Scientist: The target is a bacterial deoxyuridine 5'-triphosphate nucleotidohydrolase: MEQKQVKLMDIALARSGDKGNGSNVGVIARSPEIYAFLDKELTAARVADHFSEIALGGVTRYDLPNLNAFNFLLEESLGGGGTETLITDAQGKVHGLALLHMEVNIDESLLSTIKHD

The starting binder is a nanobody, numbered sequentially along its chain: QVQLQESGGGLVQAGGSLRLSCAASGRTSSIYQMGWFRQAPGKEREFVAAIHRRRGSTNYADSVKGRFTISRDNAKNTVYLQMNSLKPEDTAVYYCAANAVENKYTVKRYWGQGTQVTVSS

Structure prediction before any mutation:
Amino acid sequence: MEQKQVKLMDIALARSGDKGNGSNVGVIARSPEIYAFLDKELTAARVADHFSEIALGGVTRYDLPNLNAFNFLLEESLGGGGTETLITDAQGKVHGLALLHMEVNIDESLLSTIKHD
Amino acid sequence: QVQLQESGGGLVQAGGSLRLSCAASGRTSSIYQMGWFRQAPGKEREFVAAIHRRRGSTNYADSVKGRFTISRDNAKNTVYLQMNSLKPEDTAVYYCAANAVENKYTVKRYWGQGTQVTVSS
């Protein structure tokens, strides 16, 4: 099976919201097989690299395996100080959409696991 | 833990150049990206430049493209910021930053203490 470059939106759903001095982004894989793929690929480091201009304090990933989902907390360091207002307005809601544009390489056979109910 | 030490700041005339250095120590093998931010008086800290440790790919803020160059010496765990054609609006405290992988669940960002750059007209 050949690798295919897709956007995260093709294999997952995302939501985001503000929480205090940071943002959180939920990612729900479209199948259990895609969840297992993203468990390896969608690391805190990948997310941090994707948001490197706005995630000043770091990134923490939380697993929600019963939901085939992850939650990422994008933290802001007090000592580092930056403003999400310089990069985005309504930042929590925008971060979910921005993350969905991340490109990943996935085995085409995994795309067939997506159910269209 | 990661510690970052900046150097190379100072006073320079407009149009001049400075080279900043940032040396990392501690758990440096976990660092995957390093970069620079700056904060001018009365303003928020803003992104300047970053370089990926393995890929070597670079990113710059629009306000510094073509004038600033970030580079690395991985053997010394050091990054440099060559600042050319300096303008008074480049006056700021420049902070080194490093993104370090703790595990697949956590990245921490570390900061240096900052180095002052002052550009006089």
């Amino acid at each position: 099976m050949e690798q295919k470059q897709v956007k995260l939106m093709d294999i997952a759903l995302a939501r985001s919201g503000d929480k205090g001095n940071g943002s959180n982004v939920g990612v729900i894989a479209r199948s259990p097989e895609i969840y297992a793929f993203l468990d390896k690929e969608l690391t805190a480091a990948r997310v941090a690299d994707h948001f490197s201009e706005i995630a000043l304090g770091g990134v923490t990933r939380y697993d929600l395996p019963n939901l085939n989902a992850f939650n990422f907390l994008l933290e802001e360091s007090l000592g580092g100080g930056g403003t999400e207002t310089l990069i985005t307005d309504a930042q929590g809601k925008v971060h979910g959409l921005a993350l969905l544009h991340m490109e990943v390489n996935i085995d085409e056979s995994l795309l067939s696991t997506i159910k269209h109910d | 833990q990661v510690q970052l030490q900046e150097s190379g700041g100072g006073l320079v005339q407009a149009g001049g150049s400075l080279r900043l250095s940032c040396a990392a120590s501690g758990r440096t093998s976990s660092i995957y990206q390093m970069g620079w931010f700056r904060q001018a008086p009365g303003k928020e800290r803003e992104f300047v430049a970053a370089i990926h440790r393995r890929r070597g790919s670079t990113n710059y803020a629009d306000s510094v493209k073509g004038r600033f160059t970030i580079s690395r010496d991985n053997a010394k765990n050091t990054v440099y910021l060559q600042m050319n054609s300096l303008k008074p609006e480049d006056t700021a405290v420049y902070y080194c930053a490093a993104n370090a992988v703790e595990n697949k669940y956590t990245v921490k960002r570390y900061w240096g203490q900052g180095t002052q750059v002052t550009v006089s007209s």

Where do they meet?

Colleague: At a site including the target's helical Asp39, Ala44, Ala45, Ala48, Asp49 and Ser52, a loop around Leu56, and the strand from Val59 to Arg61. All structures and binding outcomes here are computed, and none has been measured. Each round is compared with the reference, the best design so far.

Scientist: Could V107L with R109Q, both in CDR3, cost the binder some grip?

Colleague: Yes, the predicted grip loosens greatly, leaving no reliable pose. Val107 nestles against target Ala44, Ala45 and Ala48 and shares a backbone hydrogen bond with Val59, while Arg109 touches target Gly57. Either replacement could be responsible.

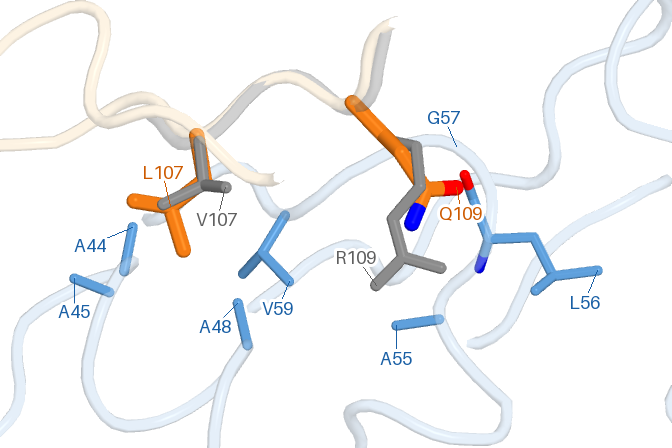
V107L and R109Q overlaid on the earlier pose near target Ala44, Ala48 and Gly57, with old side chains gray, new ones orange and target residues blue. Only one of the repeated predictions is pictured each time, with dashes for its possible hydrogen bonds; the discussion ignores those that don't recur across predictions.

Scientist: True or false: the K104D variant binds less tightly than the reference.

Colleague: True, far less tightly in the prediction, with no dependable pose. Lys104 in CDR3 forms a salt bridge with target Asp39, rests on Thr43 and makes a backbone hydrogen bond with Ala44. Aspartate would probably turn that attraction into repulsion.

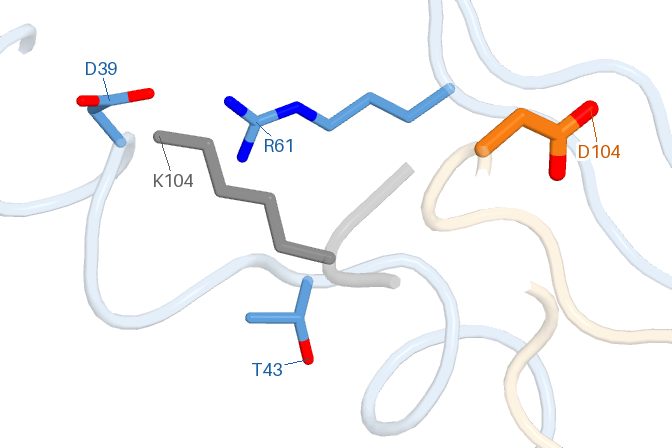
K104D overlaid on the earlier pose beside target Asp39, Thr43 and Arg61.

Scientist: Does T106E bind more tightly?

Colleague: No, predicted binding is essentially unchanged, so the reference stands. Threonine and glutamate at this CDR3 position both only graze target Ala44, Val59 and Thr60, which may explain the tolerance.

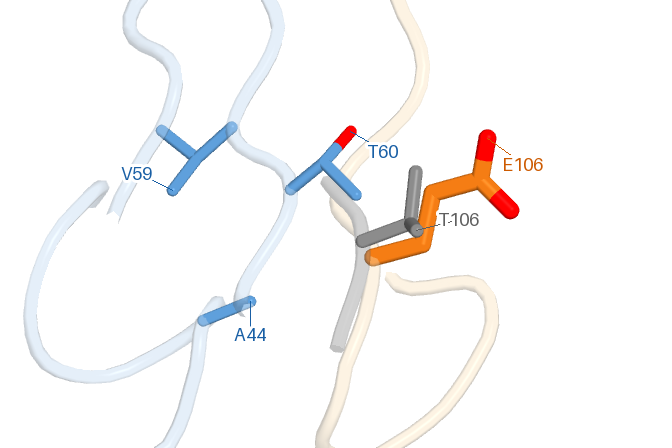
T106E beside target Ala44, Val59 and Thr60.

Scientist: Is K104H with V107F a gain or a loss?

Colleague: Seemingly a large loss, with no credible modelled pose. Histidine is shorter than lysine and mostly uncharged, a poor partner for target Asp39, and phenylalanine may crowd the target's alanines. This round cannot separate the two effects.

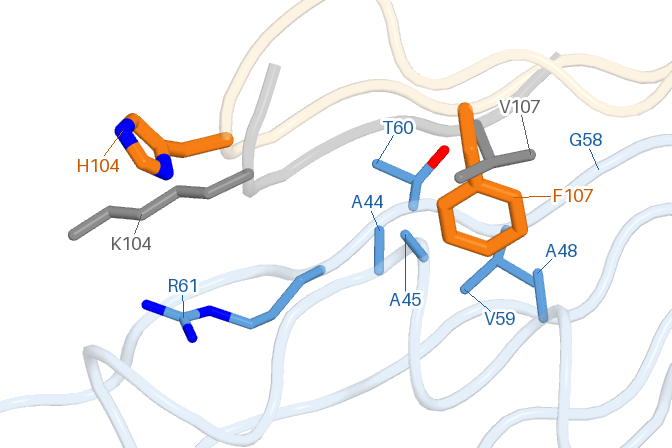
K104H and V107F overlaid on the earlier pose near target Ala44, Ala48 and Arg61.

Scientist: Would V107F alone leave binding unaffected?

Colleague: No, predicted binding drops sharply, and the placement is again uncertain. The ring is enough by itself, perhaps because it cannot fit where valine sits between the target's helix and strand.

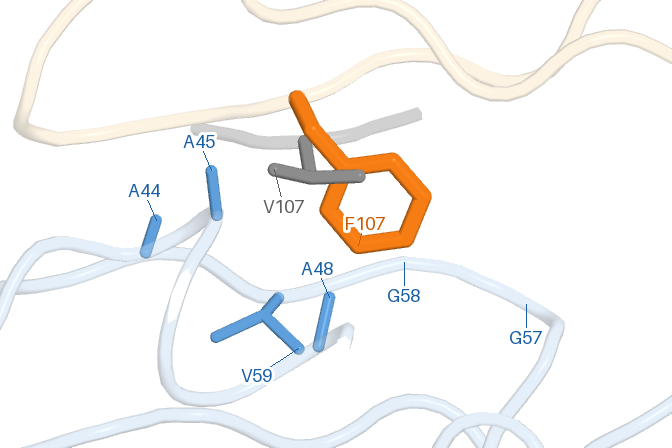
V107F near target Ala44, Ala45, Ala48 and Val59.

Scientist: Should V107I count as a downgrade?

Colleague: Yes, a steep predicted downgrade, without a trustworthy pose. Isoleucine keeps valine's branching and adds just one carbon. I infer a very snug fit, where extra bulk could disturb the backbone bond to target Val59.

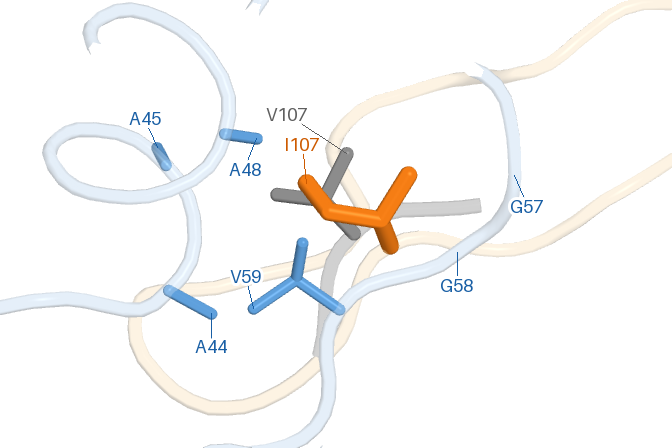
V107I near target Ala44, Ala45, Ala48 and Val59.

Scientist: Could Y105N, in CDR3, cost some grip?

Colleague: No, the predicted grip stays about as before, and the reference stays too. Tyr105 lies against target Arg61 and Asp63, hydrogen bonding to Arg61 backbone to backbone and also to Asp63. Asparagine gives up the packing on Asp63, but keeps both bonds and adds another to Arg61's backbone. The ring appears dispensable.

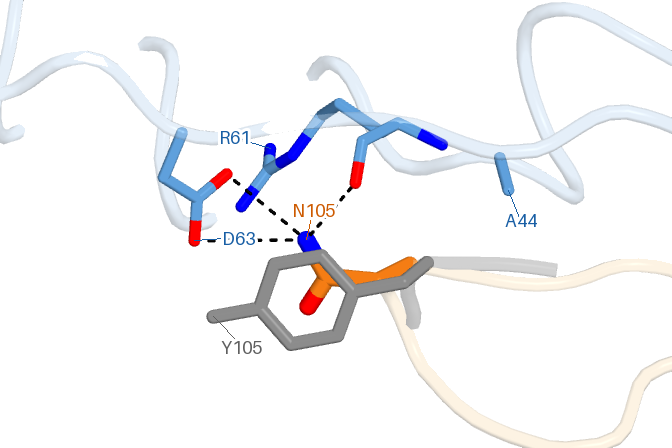
Y105N beside target Arg61 and Asp63.

Scientist: True or false: Y105E binds less tightly.

Colleague: True, much less tightly by prediction, and no convincing pose emerges. Although target Arg61 might welcome glutamate, the new negative charge would also sit near Asp63. That repulsion plausibly dominates, since neutral asparagine is tolerated.

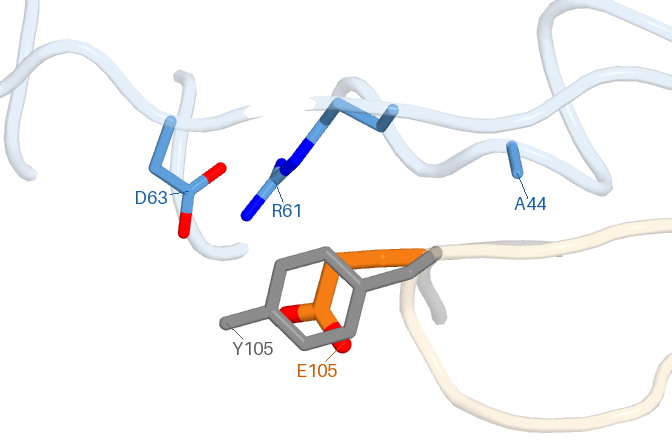
Y105E near target Arg61 and Asp63.

Scientist: Does T106L with R109E bind more tightly?

Colleague: No, computed binding is far weaker, with the pose unresolved. Thr106 makes little contact and tolerates glutamate, so I suspect the charge reversal at Arg109, beside target Gly57. Neither replacement appears alone, however, so leucine may contribute.

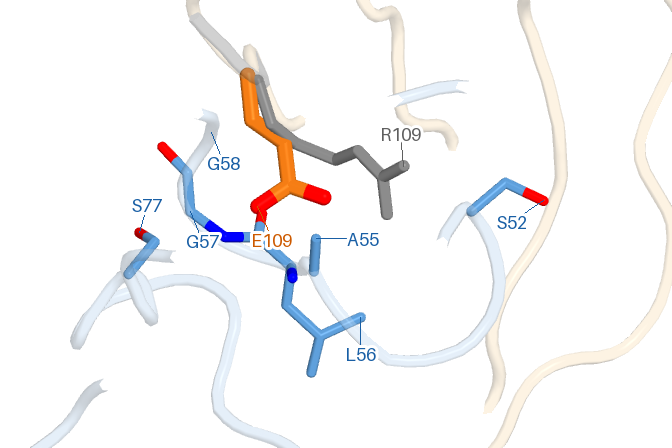
R109E overlaid on the earlier pose near target Leu56 and Gly57.

Scientist: Is K104I a gain or a loss?

Colleague: Seemingly a heavy loss, with no dependable predicted pose. Isoleucine might still touch target Thr43, but cannot pair with Asp39. Neutral and acidic substitutes both fare badly, suggesting that lysine's charge matters despite the like charge of target Arg61 nearby.

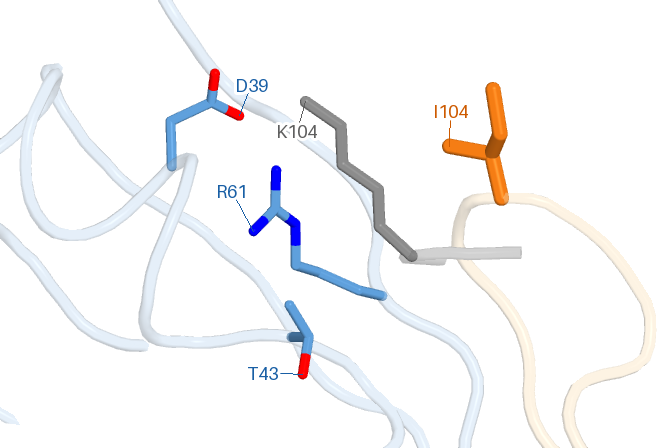
K104I overlaid on the earlier pose beside target Asp39, Thr43 and Arg61.

Scientist: Would R55D, in CDR2, leave binding unaffected?

Colleague: No, predicted binding falls steeply, and the binder has no clear placement. Arg55 forms a salt bridge with target Asp49. Aspartate removes that pairing and probably sets two negative charges against each other.

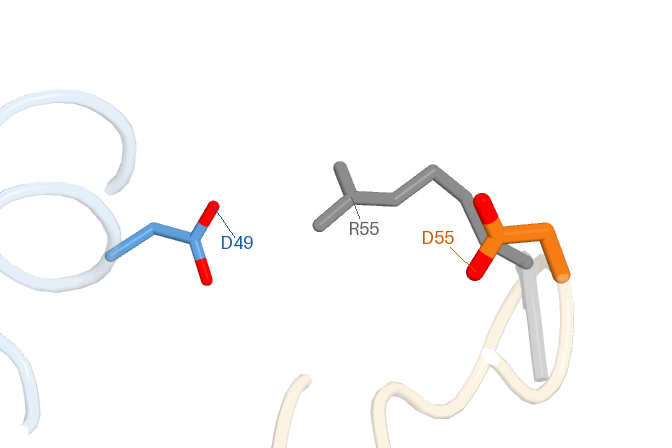
R55D overlaid on the earlier pose near target Asp49.

Scientist: Should Q33R with T106V count as a downgrade?

Colleague: No, it is a predicted upgrade, and both replacements enter the reference. Gln33 in CDR1 only brushes target Ser52, whereas arginine reaches Asp49 to form a salt bridge. Val106 remains as peripheral as threonine. The new charge pair is the likelier cause, though this round doesn't isolate it.

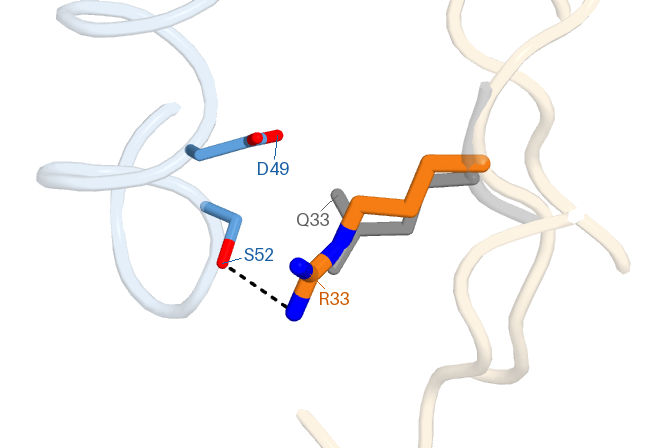
Q33R beside target Asp49 and Ser52.

Scientist: Could N99H, in CDR3, cost some grip?

Colleague: Yes, the predicted grip loosens a great deal. Asn99 scarcely meets target Ala48, while histidine presses against it. The added contact doesn't explain the loss, although the ring may be too bulky there.

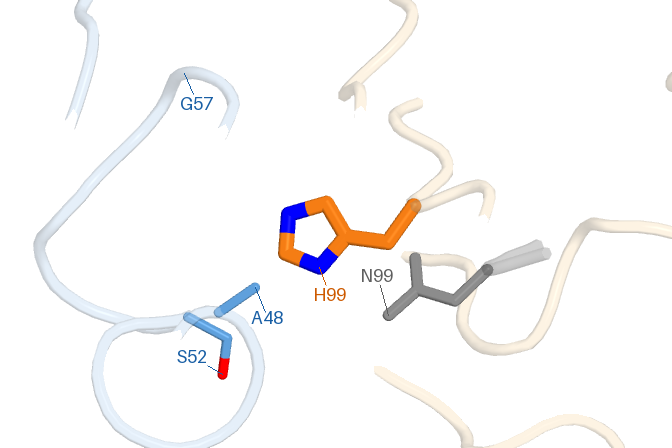
N99H near target Ala48, Ser52 and Gly57.

Scientist: True or false: Y105S binds less tightly.

Colleague: False, it is predicted to bind more tightly and becomes the reference. Serine keeps the backbone bond and packing with target Arg61 while losing tyrosine's contacts with Asp63. Those changes don't explain the gain, but they suggest that this position works mainly through its backbone.

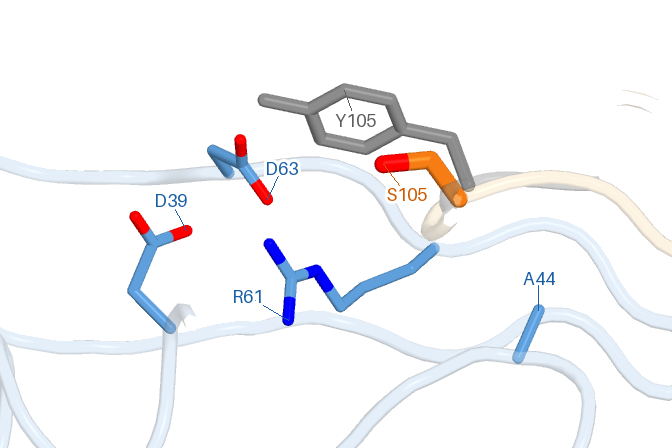
Y105S near target Ala44, Arg61 and Asp63.

Scientist: Does H52R, in CDR2, bind more tightly?

Colleague: No, modelled binding is weaker. His52 hydrogen bonds to target Asp49, and arginine makes a salt bridge instead. That sounds favorable, but the binder's Arg33 and Arg55 already engage Asp49, so another arginine may crowd them or concentrate too much positive charge.

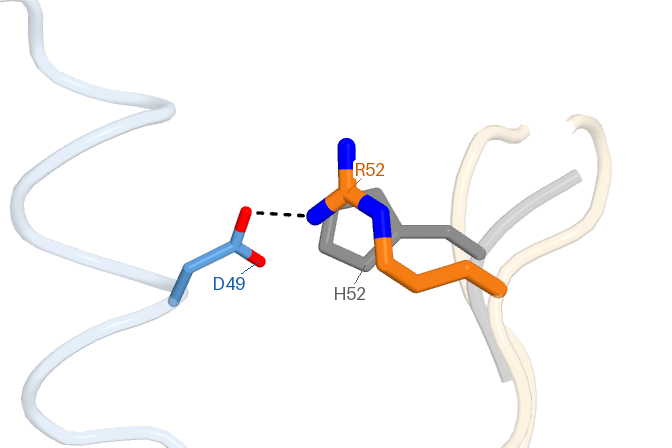
H52R beside target Asp49.

Scientist: Is R33K a gain or a loss?

Colleague: Seemingly a loss, according to the prediction. Arg33 pairs with target Asp49 and hydrogen bonds to Ser52. Lysine loses the salt bridge, instead resting on Ser52 and bonding to its backbone. The pose shifts too: binder Tyr32 leaves target Ala45 and Asp49, Val101 gains contact with Ala45, and Arg109 takes over from Trp111 in bonding to target Leu56's backbone. Arginine's broad, forked tip apparently offers something that charge alone does not.

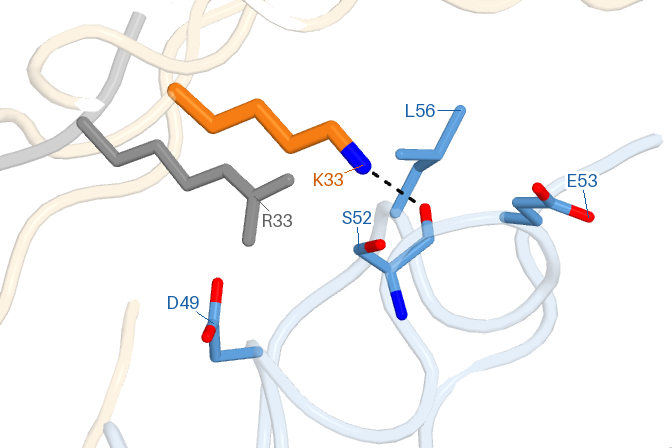
R33K near target Asp49, Ser52, Glu53 and Leu56.

Scientist: Would Y32L, in CDR1, leave binding unaffected?

Colleague: No, predicted binding rises, and this becomes the reference. Tyr32 touches target Ala45 and Asp49 and hydrogen bonds to the latter, while leucine keeps only the nonpolar contact with Ala45. As the pose shifts, binder Arg33 gains hydrogen bonds to the backbone of target Ala48 and Asp49 and settles against Ser52. Meanwhile binder Phe47, Arg109 and Trp111 lose their respective contacts with target Glu53, Gly57 and Leu56. The benefit may come from this repositioning more than from leucine's own contact.

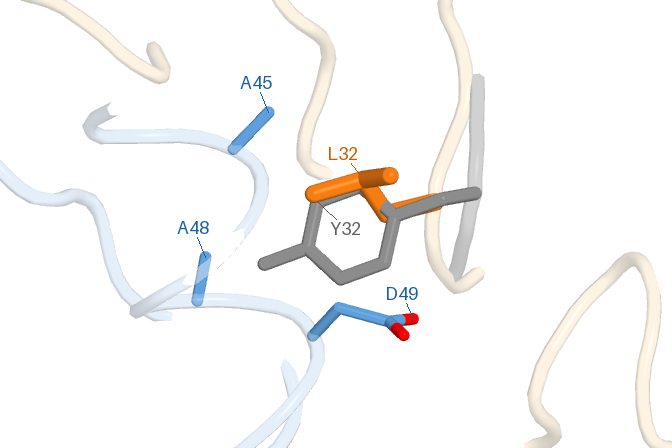
Y32L near target Ala45, Ala48 and Asp49, with the old binder overlaid on the new pose.

Scientist: Which design is best overall?

Colleague: The one carrying Y32L, Q33R, Y105S and T106V. It is predicted to bind far better than the start, with a confidently modelled interface: QVQLQESGGGLVQAGGSLRLSCAASGRTSSILRMGWFRQAPGKEREFVAAIHRRRGSTNYADSVKGRFTISRDNAKNTVYLQMNSLKPEDTAVYYCAANAVENKSVVKRYWGQGTQVTVSS

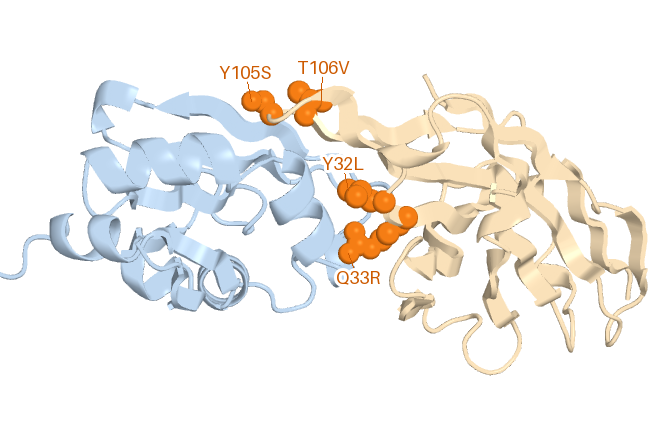
The final complex, with the target pale blue, the binder pale orange and the side chains that differ from the start as orange spheres.

Scientist: So what does this target want from a binder?

Colleague: The predictions favor positive partners for its aspartates: Lys104 for target Asp39, and Arg55 for target Asp49, supported by His52. They favor arginine over lysine at binder position 33, where it finally bonds to the target helix's backbone.

The target's alanines suit compact nonpolar partners, Val107 above all, along with Leu32 and Val101. Binder positions 105 and 107 hold the target strand through backbone bonds, with small, neutral serine preferred at 105, while 106 seems more tolerant. In the final model, target Leu56 is surrounded by the binder's Arg33, Phe37, Ala50, Asn99 and Arg109.

The predictions argue against acidic side chains at binder positions 55, 104 and 105, losing the charge at 104, anything larger than valine at 107, histidine at 99 and an additional arginine at 52. Replacing Arg109 also looks risky, though that evidence comes only from paired replacements.